Q: How does a binder grip a surface where strands and loops place hydrophobic side chains, glycines and acidic groups close together? The target is a carboxypeptidase regulatory-like domain-containing protein from Pseudomonadota, possibly just one domain of it, and the binder is a 114-residue nanobody.

The target sequence is: MAASLCSASFAHTPLCACYGNGDGTVLCEGGFSDGASAAGIAMKVVDGTGNAIVDGKMDSNSEFEFTAPEGPYSVVFEGGEGHQIVIPSTDIAQ

The starting nanobody is: QVQLVESGGGLVQAGGSLRLSCAASGSLSDHNILGWYRQAPGKQRELVAAIAGRGNTYYADSVKGRFTLSRDNAKNTVYLQMNSLKPEDTAVYYCNVWRRGQYWGQGTQVTVSS

Backbone model:
Amino acid sequence: MAASLCSASFAHTPLCACYGNGDGTVLCEGGFSDGASAAGIAMKVVDGTGNAIVDGKMDSNSEFEFTAPEGPYSVVFEGGEGHQIVIPSTDIAQ
Amino acid sequence: QVQLVESGGGLVQAGGSLRLSCAASGSLSDHNILGWYRQAPGKQRELVAAIAGRGNTYYADSVKGRFTLSRDNAKNTVYLQMNSLKPEDTAVYYCNVWRRGQYWGQGTQVTVSS
Repeated sequence: MAASLCSASFAHTPLCACYGNGDGTVLCEGGFSDGASAAGIAMKVVDGTGNAIVDGKMDSNSEFEFTAPEGPYSVVFEGGEGHQIVIPSTDIAQ
Repeated sequence: QVQLVESGGGLVQAGGSLRLSCAASGSLSDHNILGWYRQAPGKQRELVAAIAGRGNTYYADSVKGRFTLSRDNAKNTVYLQMNSLKPEDTAVYYCNVWRRGQYWGQGTQVTVSS
């Protein structure tokens, strides 16, 4: 198999946004540019020292909710094959 | 539950500019994923530009440097500024928002003549 591959662009582009609910929790919503669901896509919350605090997945509604940790953190959407999105807590509106 | 209404399409000569607007019936905020898609005859609909969260802006390679997406949350409106238009930009442009599901506008035609 010639893996030459195709540096070709993948057909769908991941999209993810997060916001604070106002009660200390954060809701993230995701999907793909071609309309594909993000259900089951791996989600992580990583603290300021790099430790994974939460390992979870988008639910069947393409949503992921967690309790915001103290201090800086990042949310990681693991879209696969280099389609990772990292959202720093400074970009998450409360 | 959210209604989106696009405007600003039309006929324009190559090299020209258009500004598309998308007015939403509900509040738009940083947590919504907002974007513009386009569909040319005989082609699949493609993502042109999207804004997700505060700093996450995506542009298709074919429009980078020419198109600028912005939002005005006070007016519940998303804009697509399209500069240096080319005939291959001819398509129906659709506004899209993600808010516990996807909502689509009716589309606005953009025609770029050579």

A: It has to cover nonpolar surface while finding partners for the polar groups it takes out of water. Every structure and binding outcome here comes from computer models of the pair, not from measurement. Numbering runs sequentially along each chain and follows no antibody scheme.

Q: The binder's R54, in CDR2, rests against target D91 and A93. Its R100, in CDR3, has a backbone hydrogen bond to target E29 and a salt bridge to E63. Would you expect R54N/R100L to help it engage?

A: No, it should hinder engagement severely, and the starting design remains the parent sequence, the one each candidate is built on and compared with. The candidate has no reliable modelled pose. Removing arginines that face acidic residues is a plausible cause, but neither swap can be singled out.

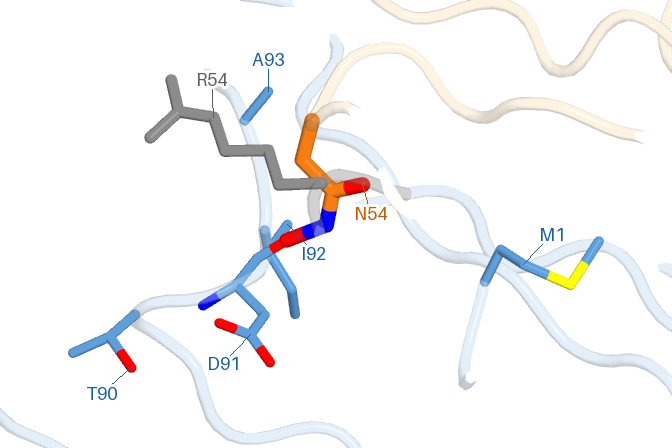
R54N is shown near target M1 and T90 to A93, with the old side chain gray, the new one orange and target residues blue. In every panel, a dashed line is a polar contact in that particular model; some don't hold up in repeat predictions, and the text doesn't count them.

Q: The binder's A52, in CDR2, just grazes target C16 and A17. Briefly, what does A52V do to binding?

A: It is predicted to impair it. The placement is too uncertain to read contacts from, though a branched valine may need more room than this spot offers.

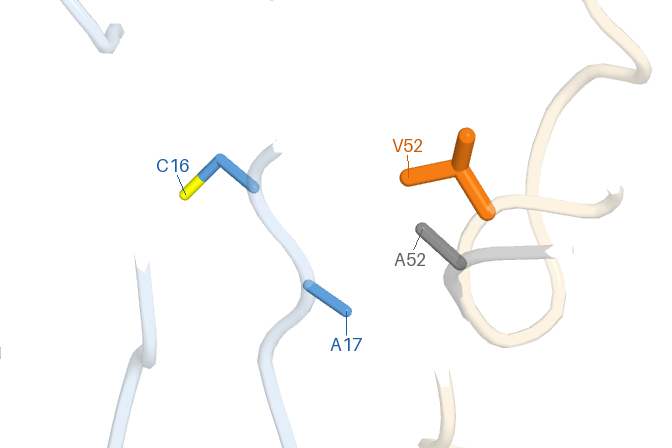
A52V is shown with target C16 and A17.

Q: The binder's G101, in CDR3, only brushes target E29. Does G101L gain or lose affinity relative to the parent sequence?

A: Neither; predicted affinity is about the same, and the swap is not kept. The leucine finds no lasting partner, which may be why it matters so little. Elsewhere, binder H31 picks up target C18 and L27, and binder I33 trades target A17 for G30.

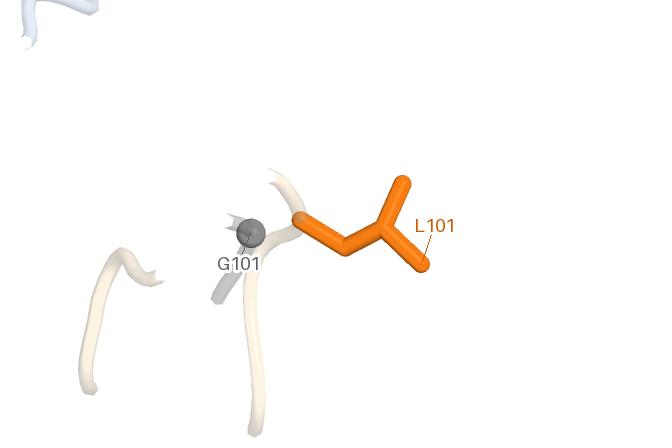
G101L is shown, with no target residue near enough to draw.

Q: The binder's N32, in CDR1, has no consistent contact with the target. Could you say whether N32H is favourable?

A: Yes, the prediction is favourable, and N32H enters the parent sequence. Histidine makes no consistent contact either, so the contacts do not explain the gain. An effect on loop shape is one possibility.

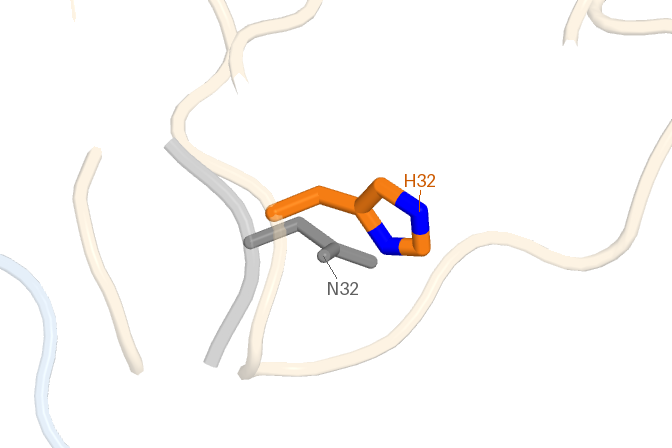
N32H is shown, with no target residue within drawing range.

Q: In CDR2, binder A50 lightly touches target L15, and binder N56 skims target C16, I85 and I87. Would you expect A50Y/N56R to help?

A: Yes, it should help, and both swaps are carried forward. Y50 lies against target L15 and hydrogen bonds to the backbone of P14. R56 hydrogen bonds to the target's C16 backbone, leans on I87 and forms a salt bridge with D91. The larger side chains seem to span gaps that the smaller ones leave open, although their shares of the gain cannot be separated.

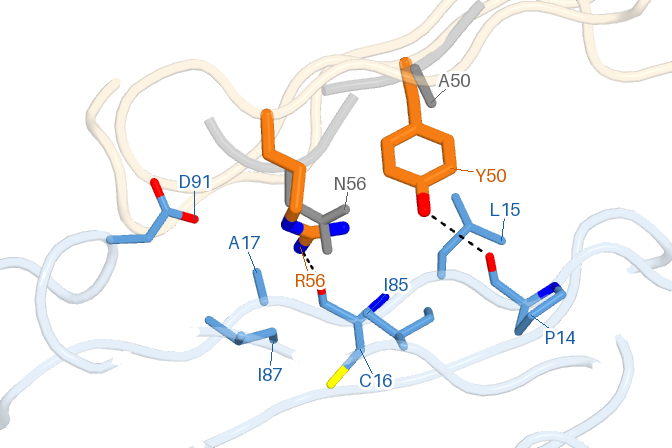
A50Y/N56R is shown with target P14 to A17, I85, I87 and D91.

Q: The binder's Q102, in CDR3, makes glancing contact with target G35. In short, how does Q102H affect binding?

A: It greatly improves predicted binding and joins the parent sequence. H102 sits against target S33 and hydrogen bonds to the backbones of F32 and S33. A rigid ring with polar nitrogens probably suits this accessible stretch of main chain. Binder W98 also gains contact with target L15, while binder R100 exchanges its backbone hydrogen bond to target E29 for packing against it.

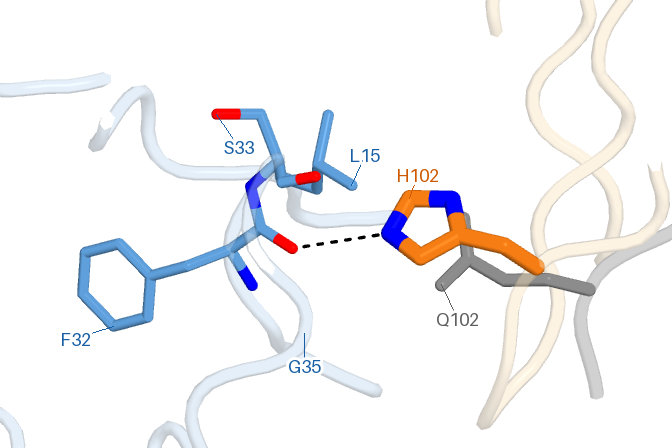
Q102H is shown with target L15, F32, S33 and G35, the old binder being overlaid on the new pose.

Q: The binder's W98, in CDR3, covers target L15, E29, G30 and G31. Explain whether W98L gains or loses affinity.

A: It loses predicted affinity. Leucine keeps only target L15. The binder's arginines rearrange too: R99 gains a salt bridge to target E63, for example, while R56 loses its bridge to target D91. Glycines leave a strand's backbone uncovered, and a broad indole likely fits over that surface as leucine cannot.

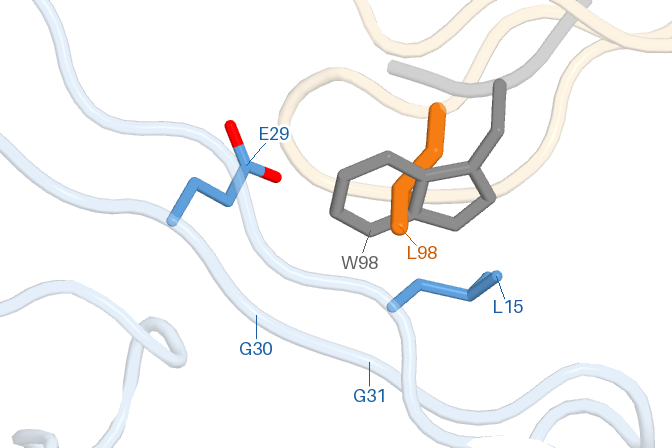
W98L is shown with target L15, E29, G30 and G31.

Q: In the current parent sequence, binder A52 just reaches target D91. Should A52D help the binder engage?

A: No, it should hinder engagement badly. The aspartate has no stable partner, binder I33 loses target L15 and C16, and binder R54 loses its backbone hydrogen bond to target D91. Repulsion from that acidic residue may contribute. Taken with valine, this suggests that the position needs something small and uncharged.

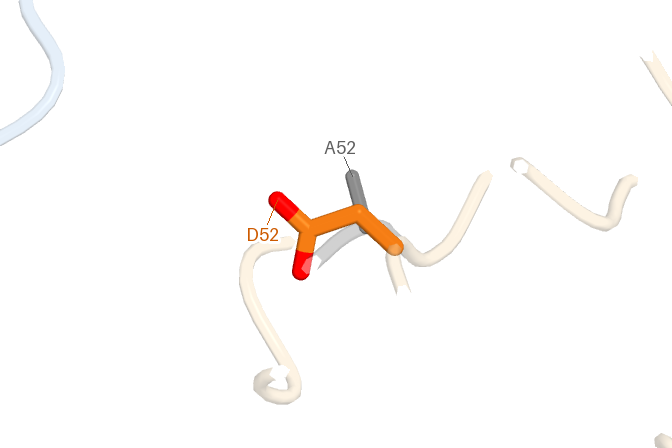
A52D is shown, with no target residue close enough to include.

Q: The binder's Y58, in CDR2, lies against target T13, and its W98 covers target L15 and E29 to G31. Briefly, what does Y58D/W98L do?

A: It sharply impairs predicted binding. D58 has no firm contact, L98 retains only target L15, and binder R56 again loses its salt bridge to target D91. The drop exceeds that for W98L alone, perhaps because separate patches are weakened together.

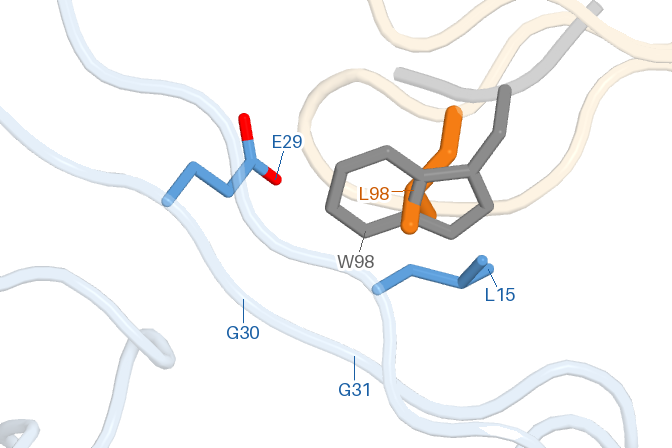
The W98L swap of this pair is shown with target L15 and E29 to G31.

Q: Is Y58D by itself, replacing the binder's ring beside target T13, a favourable change?

A: No, it is predicted to be unfavourable, though less so than the pair. Aspartate does not hold target T13, binder L47 loses target S33, and binder Y50 loses target L15. The tyrosine may therefore help seat its neighbours as well as making its own contact.

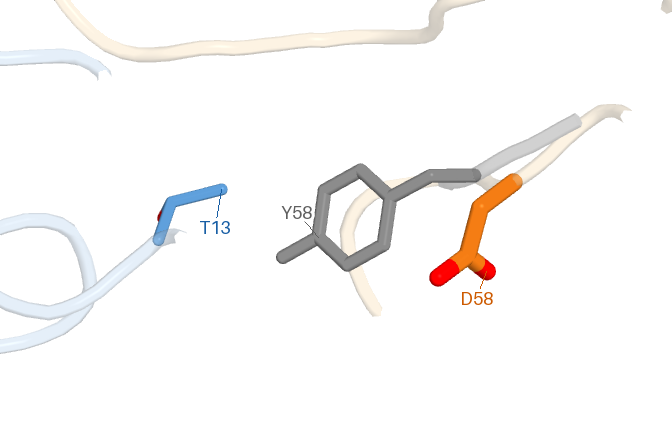
Y58D is shown with target T13.

Q: The binder's H102 touches target S33 and hydrogen bonds to the F32 and S33 backbones. Would you expect H102M to help?

A: No, it should hinder engagement. Methionine still rests on target S33, but the hydrogen bonds are gone. Filling the space appears to supply only part of what histidine offers.

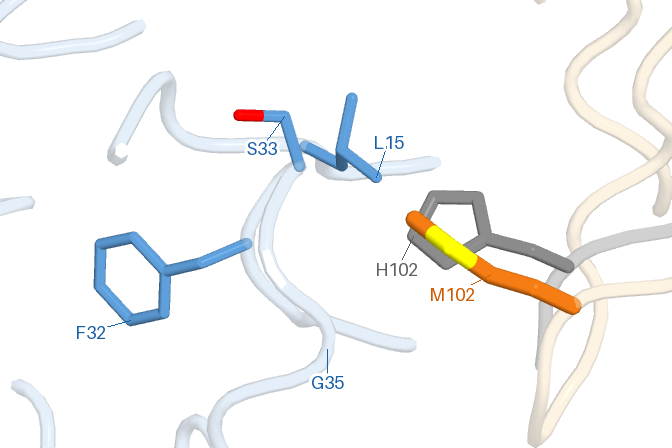
H102M is shown with target L15, F32, S33 and G35.

Q: The backbone of binder G55, in CDR2, hydrogen bonds to target D91. In brief, what is the effect of G55P?

A: Modelled binding weakens. Proline makes only marginal contact with target D91, and binder R54 stops packing against that residue. Proline has no amide hydrogen to donate and restricts the backbone, either of which could account for the lost bond.

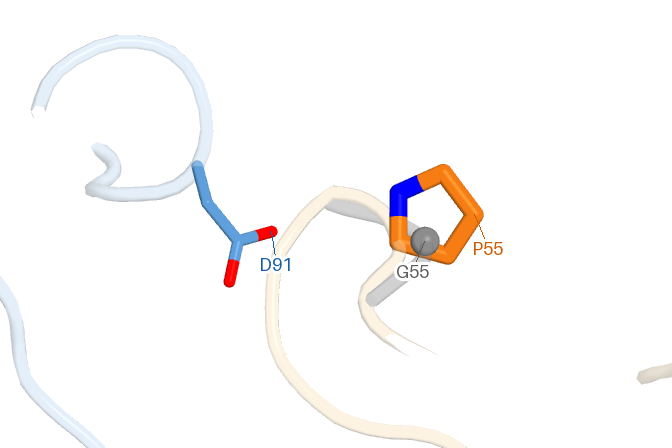
G55P is shown with target D91.

Q: In the present parent sequence, binder Y50 leans on target L15. Does Y50S gain or lose affinity?

A: It is expected to lose affinity. Serine makes no persistent contact, and binder L47 comes away from target S33. The short side chain probably cannot reach the leucine that the ring covers.

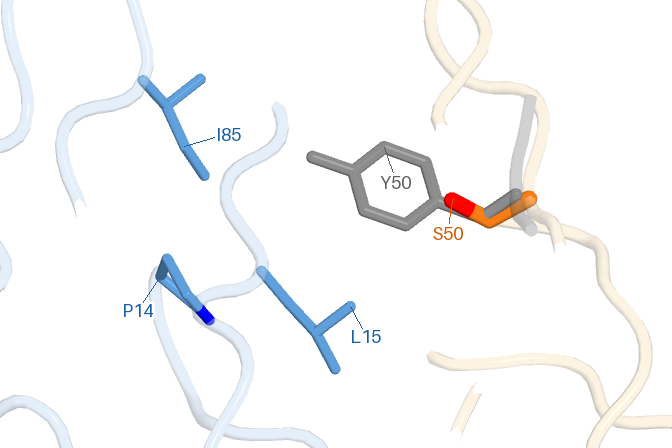
Y50S is shown with target P14, L15 and I85.

Q: The binder's I33, in CDR1, sits against target L15, C16 and A17. Could you say whether I33Q is favourable?

A: No, the prediction is strongly unfavourable. Glutamine keeps only target A17. Among other shifts, binder R56 loses target I87, and binder R99 gives up its salt bridge to target E29 while settling against Y19. A polar amide seems a poor substitute for a branched hydrocarbon on this largely nonpolar stretch.

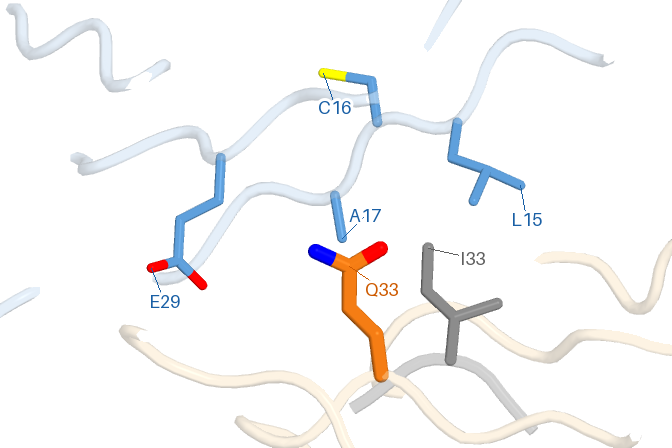
I33Q is shown with target L15, C16, A17 and E29.

Q: Binder R54 contacts target D91 and A93, with a backbone hydrogen bond to D91, while binder W98 spans target L15 and E29 to G31. Would you expect R54V/W98L to help?

A: No, it should hinder engagement. V54 still touches target D91 and A93 and bonds to D91 backbone to backbone, whereas L98 again keeps only target L15. The setback resembles that of W98L alone, so the missing tryptophan may explain most of it.

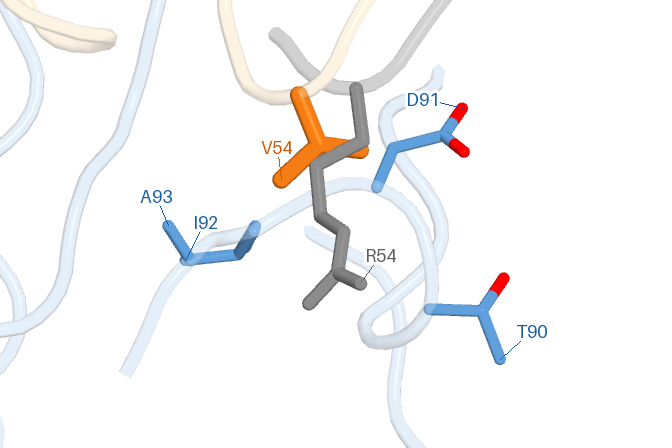
The R54V swap of this pair is shown with target T90, D91, I92 and A93.

Q: Return to binder H102 and its hydrogen bonds to the target's F32 and S33 backbones. Briefly, what does H102T do?

A: It greatly impairs predicted binding. Threonine holds no contact steadily, binder L47 loses target S33, and binder Y58 loses target T13. Although polar, it is probably too short to supply either histidine's bonds or the packing that methionine preserves.

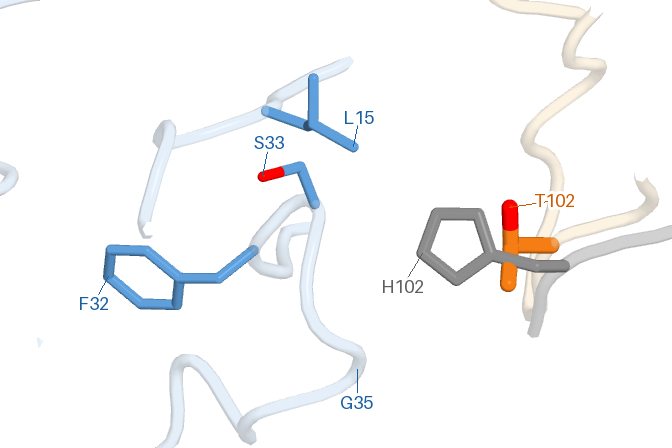
H102T is shown with target L15, F32, S33 and G35.

Q: Binder Y50 rests on target L15. Explain whether Y50F gains or loses affinity compared with the parent sequence.

A: It loses a great deal of predicted affinity, more than Y50S does. Yet phenylalanine still meets target L15, while binder D30 gains contact with target A93 and binder R99 packs against target E29, so the contacts do not explain the loss. The hydroxyl, which tyrosine and serine share, may matter. Tyrosine does bond to the target's P14 backbone in the A50Y/N56R candidate, but that bond is not evident in the current parent sequence.

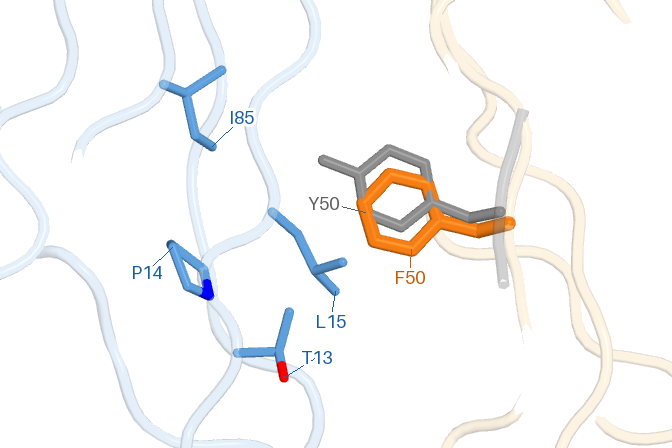
Y50F is shown with target T13, P14, L15 and I85.

Q: Which design comes out best overall?

A: The one carrying N32H/A50Y/N56R/Q102H. It is predicted to bind far better than the starting nanobody, and its interface is modelled with confidence.

Its sequence is: QVQLVESGGGLVQAGGSLRLSCAASGSLSDHHILGWYRQAPGKQRELVAYIAGRGRTYYADSVKGRFTLSRDNAKNTVYLQMNSLKPEDTAVYYCNVWRRGHYWGQGTQVTVSS

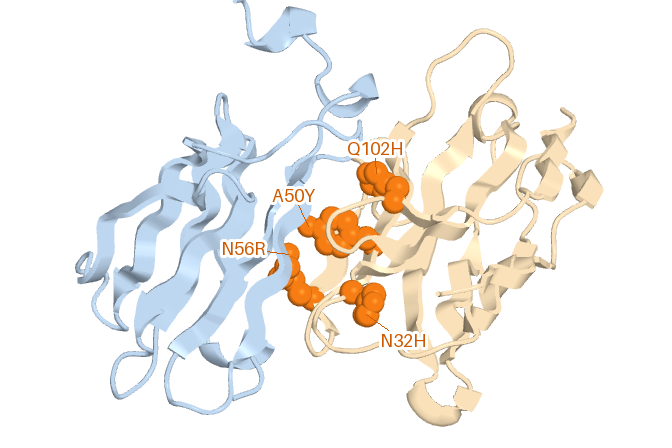
The whole final complex is shown with the target pale blue, the binder pale orange and the N32H/A50Y/N56R/Q102H side chains as orange spheres.

Q: What does this target want from a binder?

A: The predictions favour hydrophobic and aromatic cover over its strands. That means binder I33 on target L15 to A17, and the broad ring of binder W98 over target L15 and E29 to G31. They also favour tyrosine specifically at binder position 50, against target L15, and keeping binder Y58 beside target T13.

Around that core, they favour polar partners with enough reach. Binder H102 bonds to the target's F32 and S33 backbones. Arginines meet the acidic groups: binder R56 pairs with target D91, binder R99 with target E29, and binder R100 with target E29 and E63, though no candidate isolates any of these arginines. Histidine is preferred to asparagine at binder position 32, for reasons the contacts leave open.

In the binder, the predictions argue against bulk or negative charge at 52, proline in place of G55, a polar amide at 33 and aspartate at 58. They also disfavour shrinking W98, taking the ring or hydroxyl from Y50, and replacing H102 with a side chain that fails to bond to the target's backbone.